# Fitting a helical minibinder to the strands of a DUF3168 protein

How does a helix get a grip on a stretch of β-strands? The surface here mixes aromatic rings, charged side chains and glycines that leave the backbone exposed. A binder has to cover greasy patches while finding partners for the polar groups it takes away from water.

Our target is a DUF3168 domain-containing protein from Chloroflexota, possibly just one domain of it: MFVEDLFSFLSDQATDAASRIYPNELPQNATMPAVKYFQVSDPPEHTHDGRSELRHPRWQLDCFAETYLAAHALAEQVVTALDGYRGQIGQSTCGAGFAEDERDNHDPETGRHWVSVDIEIWYS

We begin with this 81-residue minibinder: SPNMSPKELARVIRVLDSFVSQLEELVERGAPESDAEAVLNLIIAIIKPFGVSSEFVERRLEKLAKDYPEAQELLDELRAQ

Structure prediction before any mutation:
Amino acid sequence: MFVEDLFSFLSDQATDAASRIYPNELPQNATMPAVKYFQVSDPPEHTHDGRSELRHPRWQLDCFAETYLAAHALAEQVVTALDGYRGQIGQSTCGAGFAEDERDNHDPETGRHWVSVDIEIWYS
Amino acid sequence: SPNMSPKELARVIRVLDSFVSQLEELVERGAPESDAEAVLNLIIAIIKPFGVSSEFVERRLEKLAKDYPEAQELLDELRAQ
């Protein structure tokens, strides 16, 4: 499944989050820095002609850290790994990633900071 | 495709360029023909249903056809449309 391949790909990028890459939810008391990611949409193709199906899901990646600057540093690493990426993501041939809509967040109860980035990934 | 926004079209063109580059790399390295054929099929899957082509992509396919004859077949099909 692409969600598992994306975990492995991000884990291999040697970001400050290392392998603390979590689909959908962080574990309770997750060690920082960490990345949470989930699919926000996967729009259908206009047409399907031939044997290959090109997909372009939009993923939100939340880059968590203990400080504002550390969250931005992690987000920059994630964007560098995926924005404009071409090649394999697991079994999928990626044509391009498009990073956009960077947003800052802070939870005063936990003291955590996170930067959210949306990435549209084109693959088959 | 007349149904594509300018943003969508630009992204399709970027992805097409990316797959052409990946095909060029596979051919240059002498990768298995099945790998090159898989990428060629992705290029076809973009060009035909989206109706996109460009002189830049056609020139790259023309150069590639010298070492990968299946690229010439695609190029001939594009020019017949």

Every structure and every verdict on binding that follows comes from prediction, and none from experiment. Each candidate carries one mutation and is compared with the reference, the best design up to that point.

## Q81N

The binder's last residue, Gln81, lies in a loop and has no lasting contact with the target. Shortening it to asparagine leaves the ranking essentially unchanged. Asn81 forms a hydrogen bond with the target's Arg51, but a bond at a presumably mobile chain end may be worth little. We keep glutamine.

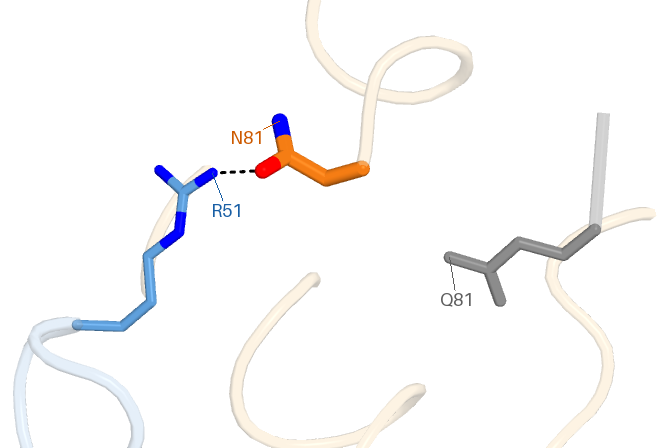
Q81N near target Arg51, with the old binder laid onto the new pose; in close-ups, the old side chain is gray, the new one orange and target residues blue. Dashes in these pictures mark polar contacts in a single prediction; the discussion ignores those that don't recur across predictions.

## I46Q

On the binder's second helix, Ile46 rests against the target's Leu54. With glutamine here, the candidate ranks far lower. The calculation cannot place it with confidence, so we have no new contacts to read. A polar amide is probably a poor replacement in a hydrophobic pairing.

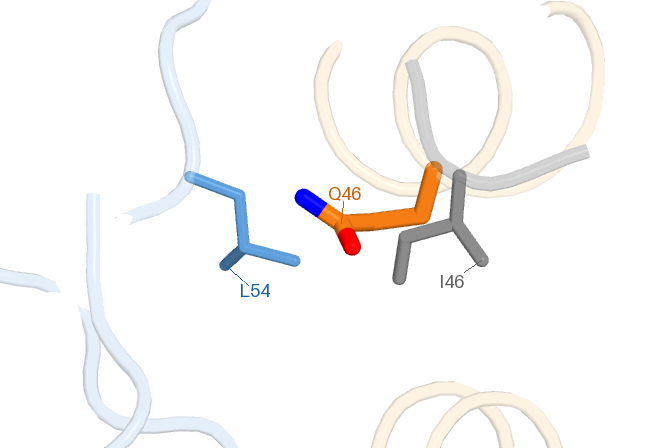
I46Q and target Leu54, with the variant laid onto the earlier design's pose.

## V15H

Now to the first helix, where Val15 nestles against two target aromatics, Phe98 and Trp122. Histidine is predicted to be severely damaging. Again no reliable binding arrangement emerges. The imidazole may be too bulky and polar for the space beside those rings.

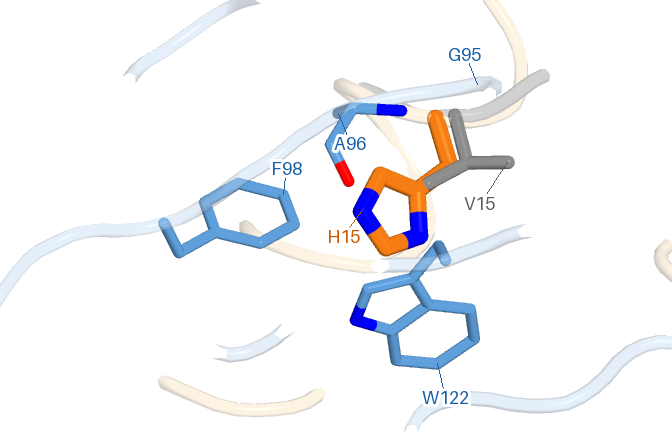
V15H with target Gly95, Ala96, Phe98 and Trp122, the variant superimposed on the earlier design's pose.

## L42P

Leu42, in the second helix, touches the target's Thr93 and Ser124. Proline is favored by the calculation, and this candidate becomes the reference. Pro42 keeps the Ser124 contact and gives up Thr93, so the contacts alone don't explain the gain. Proline usually disturbs a helix, but here its compact ring or a local change of shape may improve the fit.

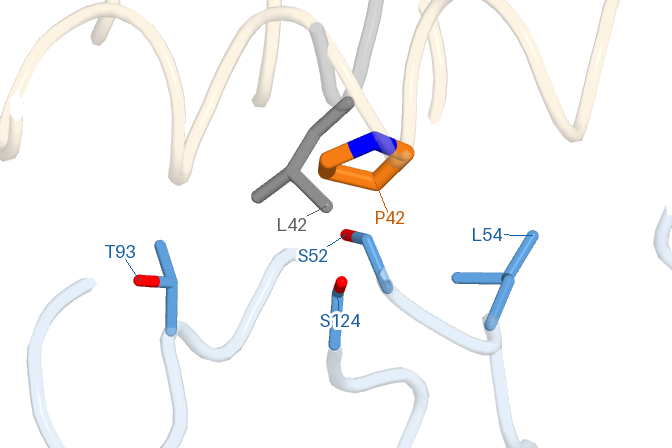
L42P among target Ser52, Leu54, Thr93 and Ser124.

## V39R

Working now with Pro42 in place, we turn to nearby Val39, which only grazes the target's Thr93. Arginine is predicted to be tolerated, with no real gain. It lies against Thr93 and hydrogen-bonds to the target's Gln88, though pinning down a long, flexible side chain may cost as much as those contacts return. Valine stays.

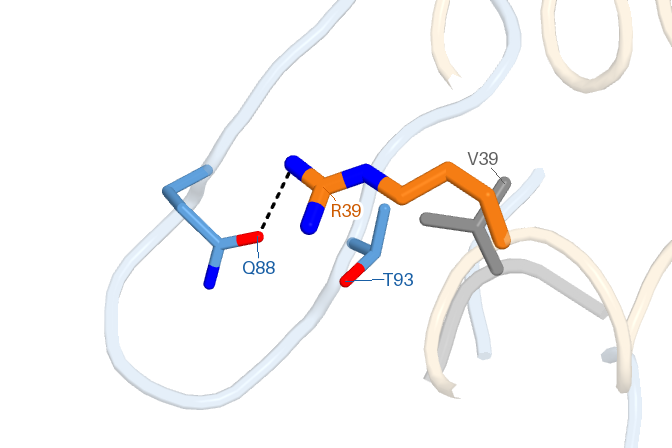
V39R beside target Gln88 and Thr93.

## V15A

We return to Val15 and its target partners, Phe98 and Trp122, this time with alanine. The calculation strongly disfavors it. Ala15 still reaches Trp122 but loses Phe98. Taken with the histidine result, this suggests that the position needs a nonpolar side chain sized to meet both rings without crowding them.

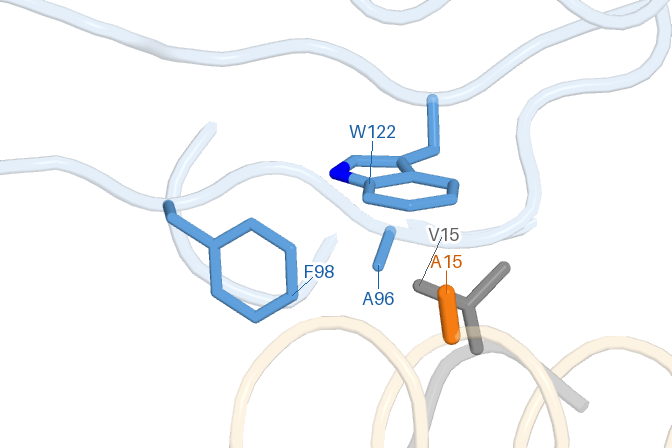
V15A with target Ala96, Phe98 and Trp122.

## F19L

One helical turn along, the binder's Phe19 spreads across the target's Leu54, Thr93, Cys94 and Gly95. Swap it for leucine and the candidate ranks much lower, with its placement on the target left uncertain. Leucine is also hydrophobic, so the likely issue is shape: a flat ring can cover the backbone around a glycine in a way that a branched chain cannot.

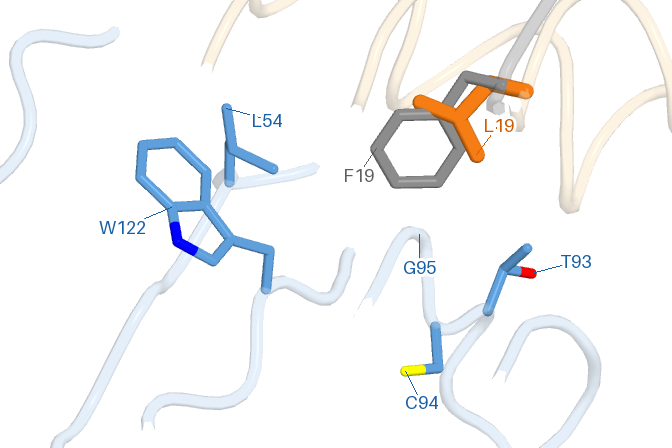
F19L with target Leu54, Thr93, Cys94, Gly95 and Trp122, the variant overlaid on the earlier design's pose.

## Q22E

Gln22, further along the first helix, leans on the target's Arg86 and hydrogen-bonds to the backbone of Cys94. Glutamate has almost the same shape and a charge opposite to arginine's. It is predicted to be highly damaging. The backbone bond disappears, and Glu22 merely brushes Arg86, forming no salt bridge. A plausible reason is that glutamine's amide can donate a hydrogen bond, whereas a carboxylate cannot.

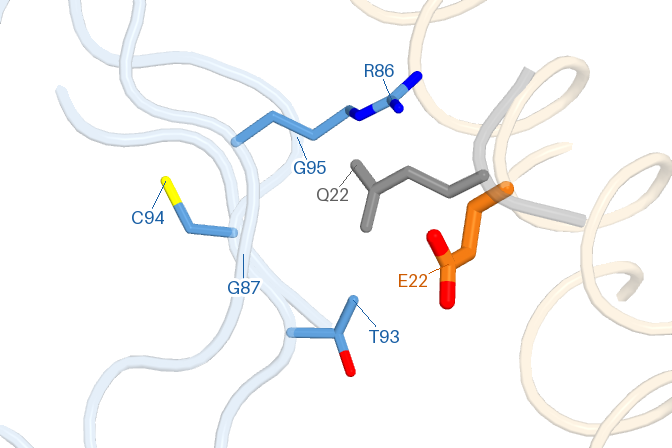
Q22E near target Arg86, Gly87, Thr93, Cys94 and Gly95.

## F19Y

Tyrosine adds a hydroxyl to Phe19, the ring lying over the target's Leu54, Thr93, Cys94 and Gly95. This candidate ranks level with the reference. Tyr19 preserves that packing and adds hydrogen bonds to the backbone of Thr93 and Gly95, which may only repay the cost of taking the hydroxyl out of water. Set beside leucine, the result points to the ring as the important feature. We retain phenylalanine.

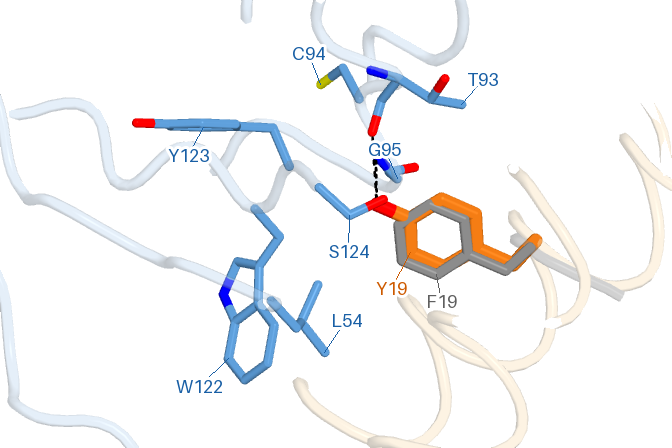
F19Y with target Leu54, Thr93, Cys94, Gly95, Trp122, Tyr123 and Ser124.

## F50H

In the binder's second helix, Phe50 contacts the target's Trp122. The calculation is indifferent to histidine here. His50 leaves the tryptophan and hydrogen-bonds to the target's Glu45. Either one interaction compensates for the other, or neither matters much. The reference stands.

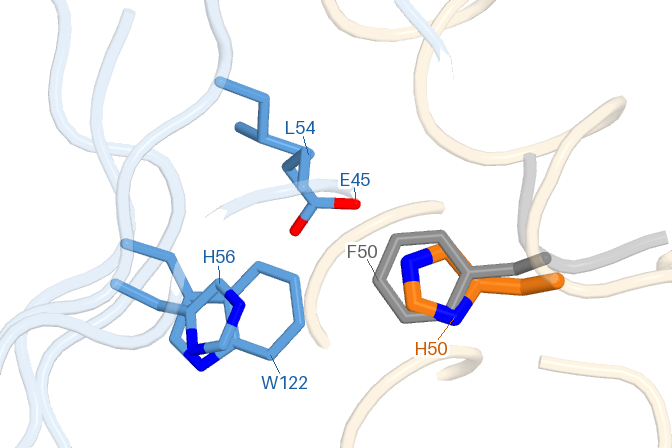
F50H among target Glu45, Leu54, His56 and Trp122.

## Q22A

What if we trim Gln22 to alanine, removing the side chain that meets the target's Arg86 and the Cys94 backbone? The candidate ranks far lower. Ala22 scarcely reaches Arg86, and a new backbone hydrogen bond involving the binder's Ser18 and that arginine does not rescue it. Alanine and glutamate both lose the Cys94 bond, which suggests that it is an important anchor.

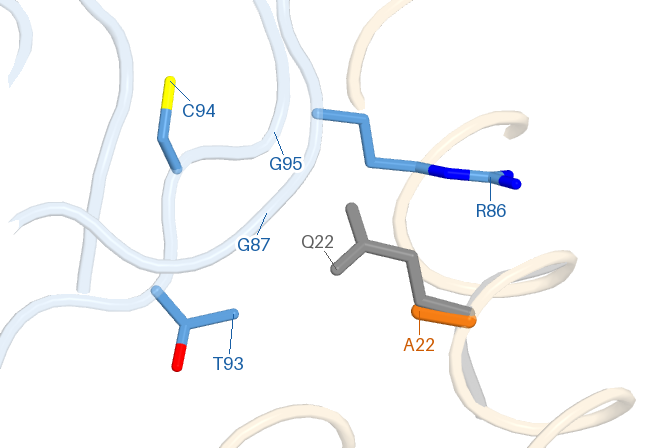
Q22A near target Arg86, Gly87, Thr93, Cys94 and Gly95.

## K7R

Early in the first helix, Lys7 forms a salt bridge with the target's Glu100. Arginine makes no appreciable difference to the ranking and is not adopted. It forms the same bridge, so the two cations appear interchangeable.

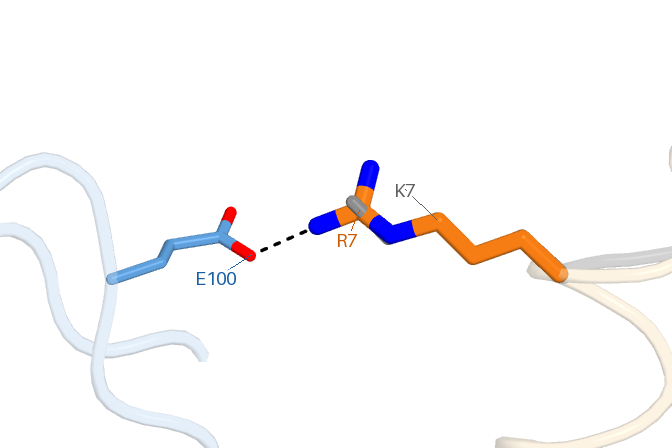
K7R beside target Glu100.

## K7N

Asparagine removes the charge that pairs Lys7 with the target's Glu100. This is predicted to be tolerated, and the reference is unchanged. Asn7 makes no persistent target contact, so the bridge seems dispensable, perhaps because the binder's Arg11 also pairs with Glu100 in the starting model.

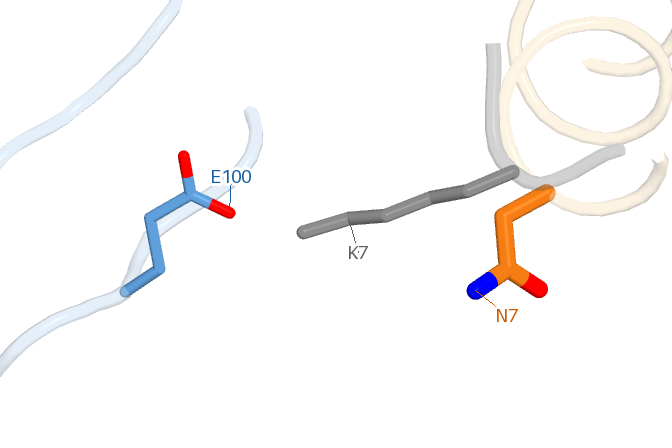
K7N beside target Glu100.

## S18T

Ser18, on the first helix, sits against the target's Gly95 and hydrogen-bonds to its backbone. Threonine, larger by a methyl group, is disfavored by the calculation. Thr18 touches Gly95 and Arg86, but the hydrogen bond is gone. We might suspect either the missing bond or the extra bulk.

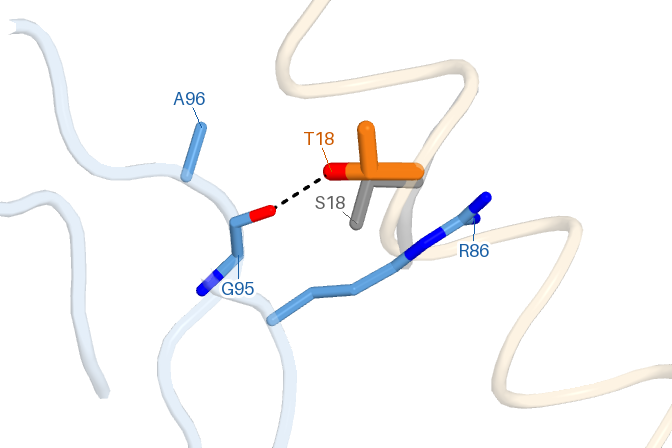
S18T with target Arg86, Gly95 and Ala96.

## S18G

Glycine removes the Ser18 side chain altogether, along with its hydrogen bond to the target's Gly95. The mutation is predicted to be advantageous, and it joins Pro42 in the reference.

Gly18 itself makes only glancing contact with Arg86 and Gly95, but its neighbors rearrange. The binder's Asp17 gains a salt bridge with Arg86, and Phe19 reaches the target's Tyr123. Meanwhile, the binder's Val12 loses Trp122, and its Glu25 loses a bridge to Arg86.

Since glycine also lacks serine's hydrogen bond, bulk is the likelier explanation for threonine's result. Less side chain may let the helix settle better against the strand.

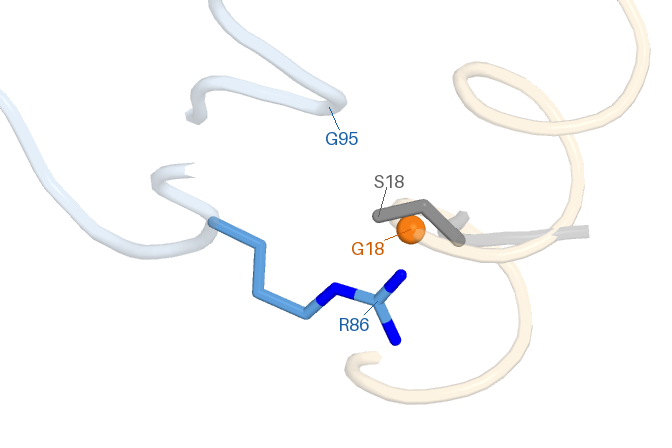
S18G with target Arg86 and Gly95.

## S21E

The binder's Ser21, also on the first helix, hydrogen-bonds to the target's Arg86. With glutamate in its place, the candidate ranks lower, so serine stays. Glu21 does form a salt bridge with Arg86, and the contacts offer no clear explanation for the drop. It may compete with Asp17 for the same arginine.

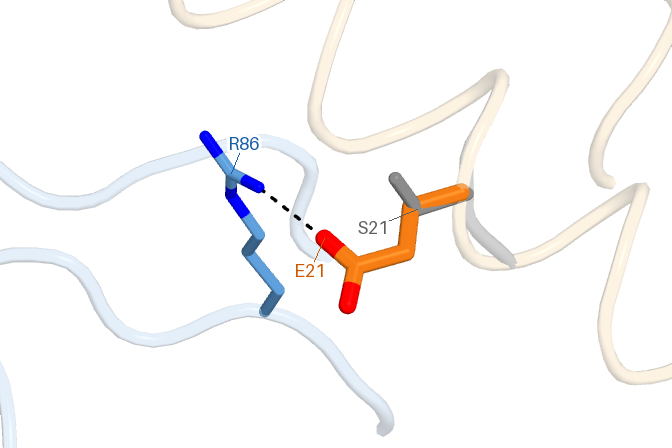
S21E beside target Arg86.

## The resulting design

The best design overall carries L42P and S18G, ranks far higher than the start, and has a confidently predicted interface: SPNMSPKELARVIRVLDGFVSQLEELVERGAPESDAEAVLNPIIAIIKPFGVSSEFVERRLEKLAKDYPEAQELLDELRAQ

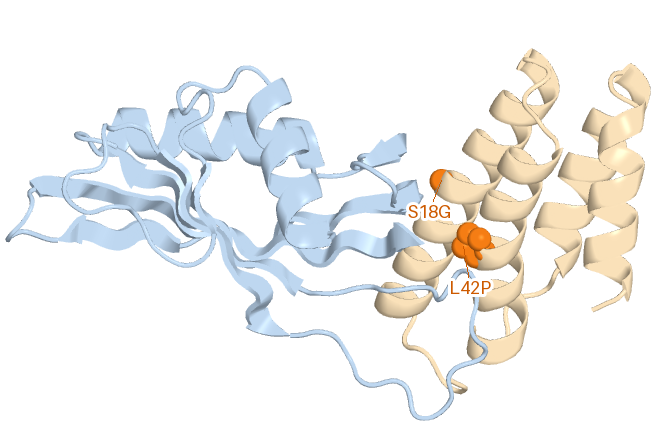
The whole final complex, with the target pale blue, the binder pale orange and side chains that differ from the start as orange spheres.

## What this target wants

The predictions favor a well-fitted nonpolar center. On the binder, that means valine at 15 against the target's Phe98 and Trp122, an aromatic ring at 19 over Thr93 through Gly95, and isoleucine at 46 against Leu54. Beside them, they favor glutamine at 22, whose amide bonds to the backbone of Gly87 and Cys94 in the final model. Glycine is preferred at 18, facing Gly95, and proline at 42, next to Ser124.

Around this center, the binder's Arg11 pairs with the target's Glu100 and Glu120, Arg14 lies on Phe98, and Asp17 meets Arg86, although none of these was mutated. Binder positions 7, 39, 50 and 81 accept the substitutions tried.

The calculations advise against shrinking Val15, putting polar groups at 15 or 46, losing the ring at 19 or the amide at 22, adding bulk at 18, and placing glutamate at 21. Here, an added hydrogen bond or salt bridge is no guarantee of stronger predicted binding, and fit appears to matter more.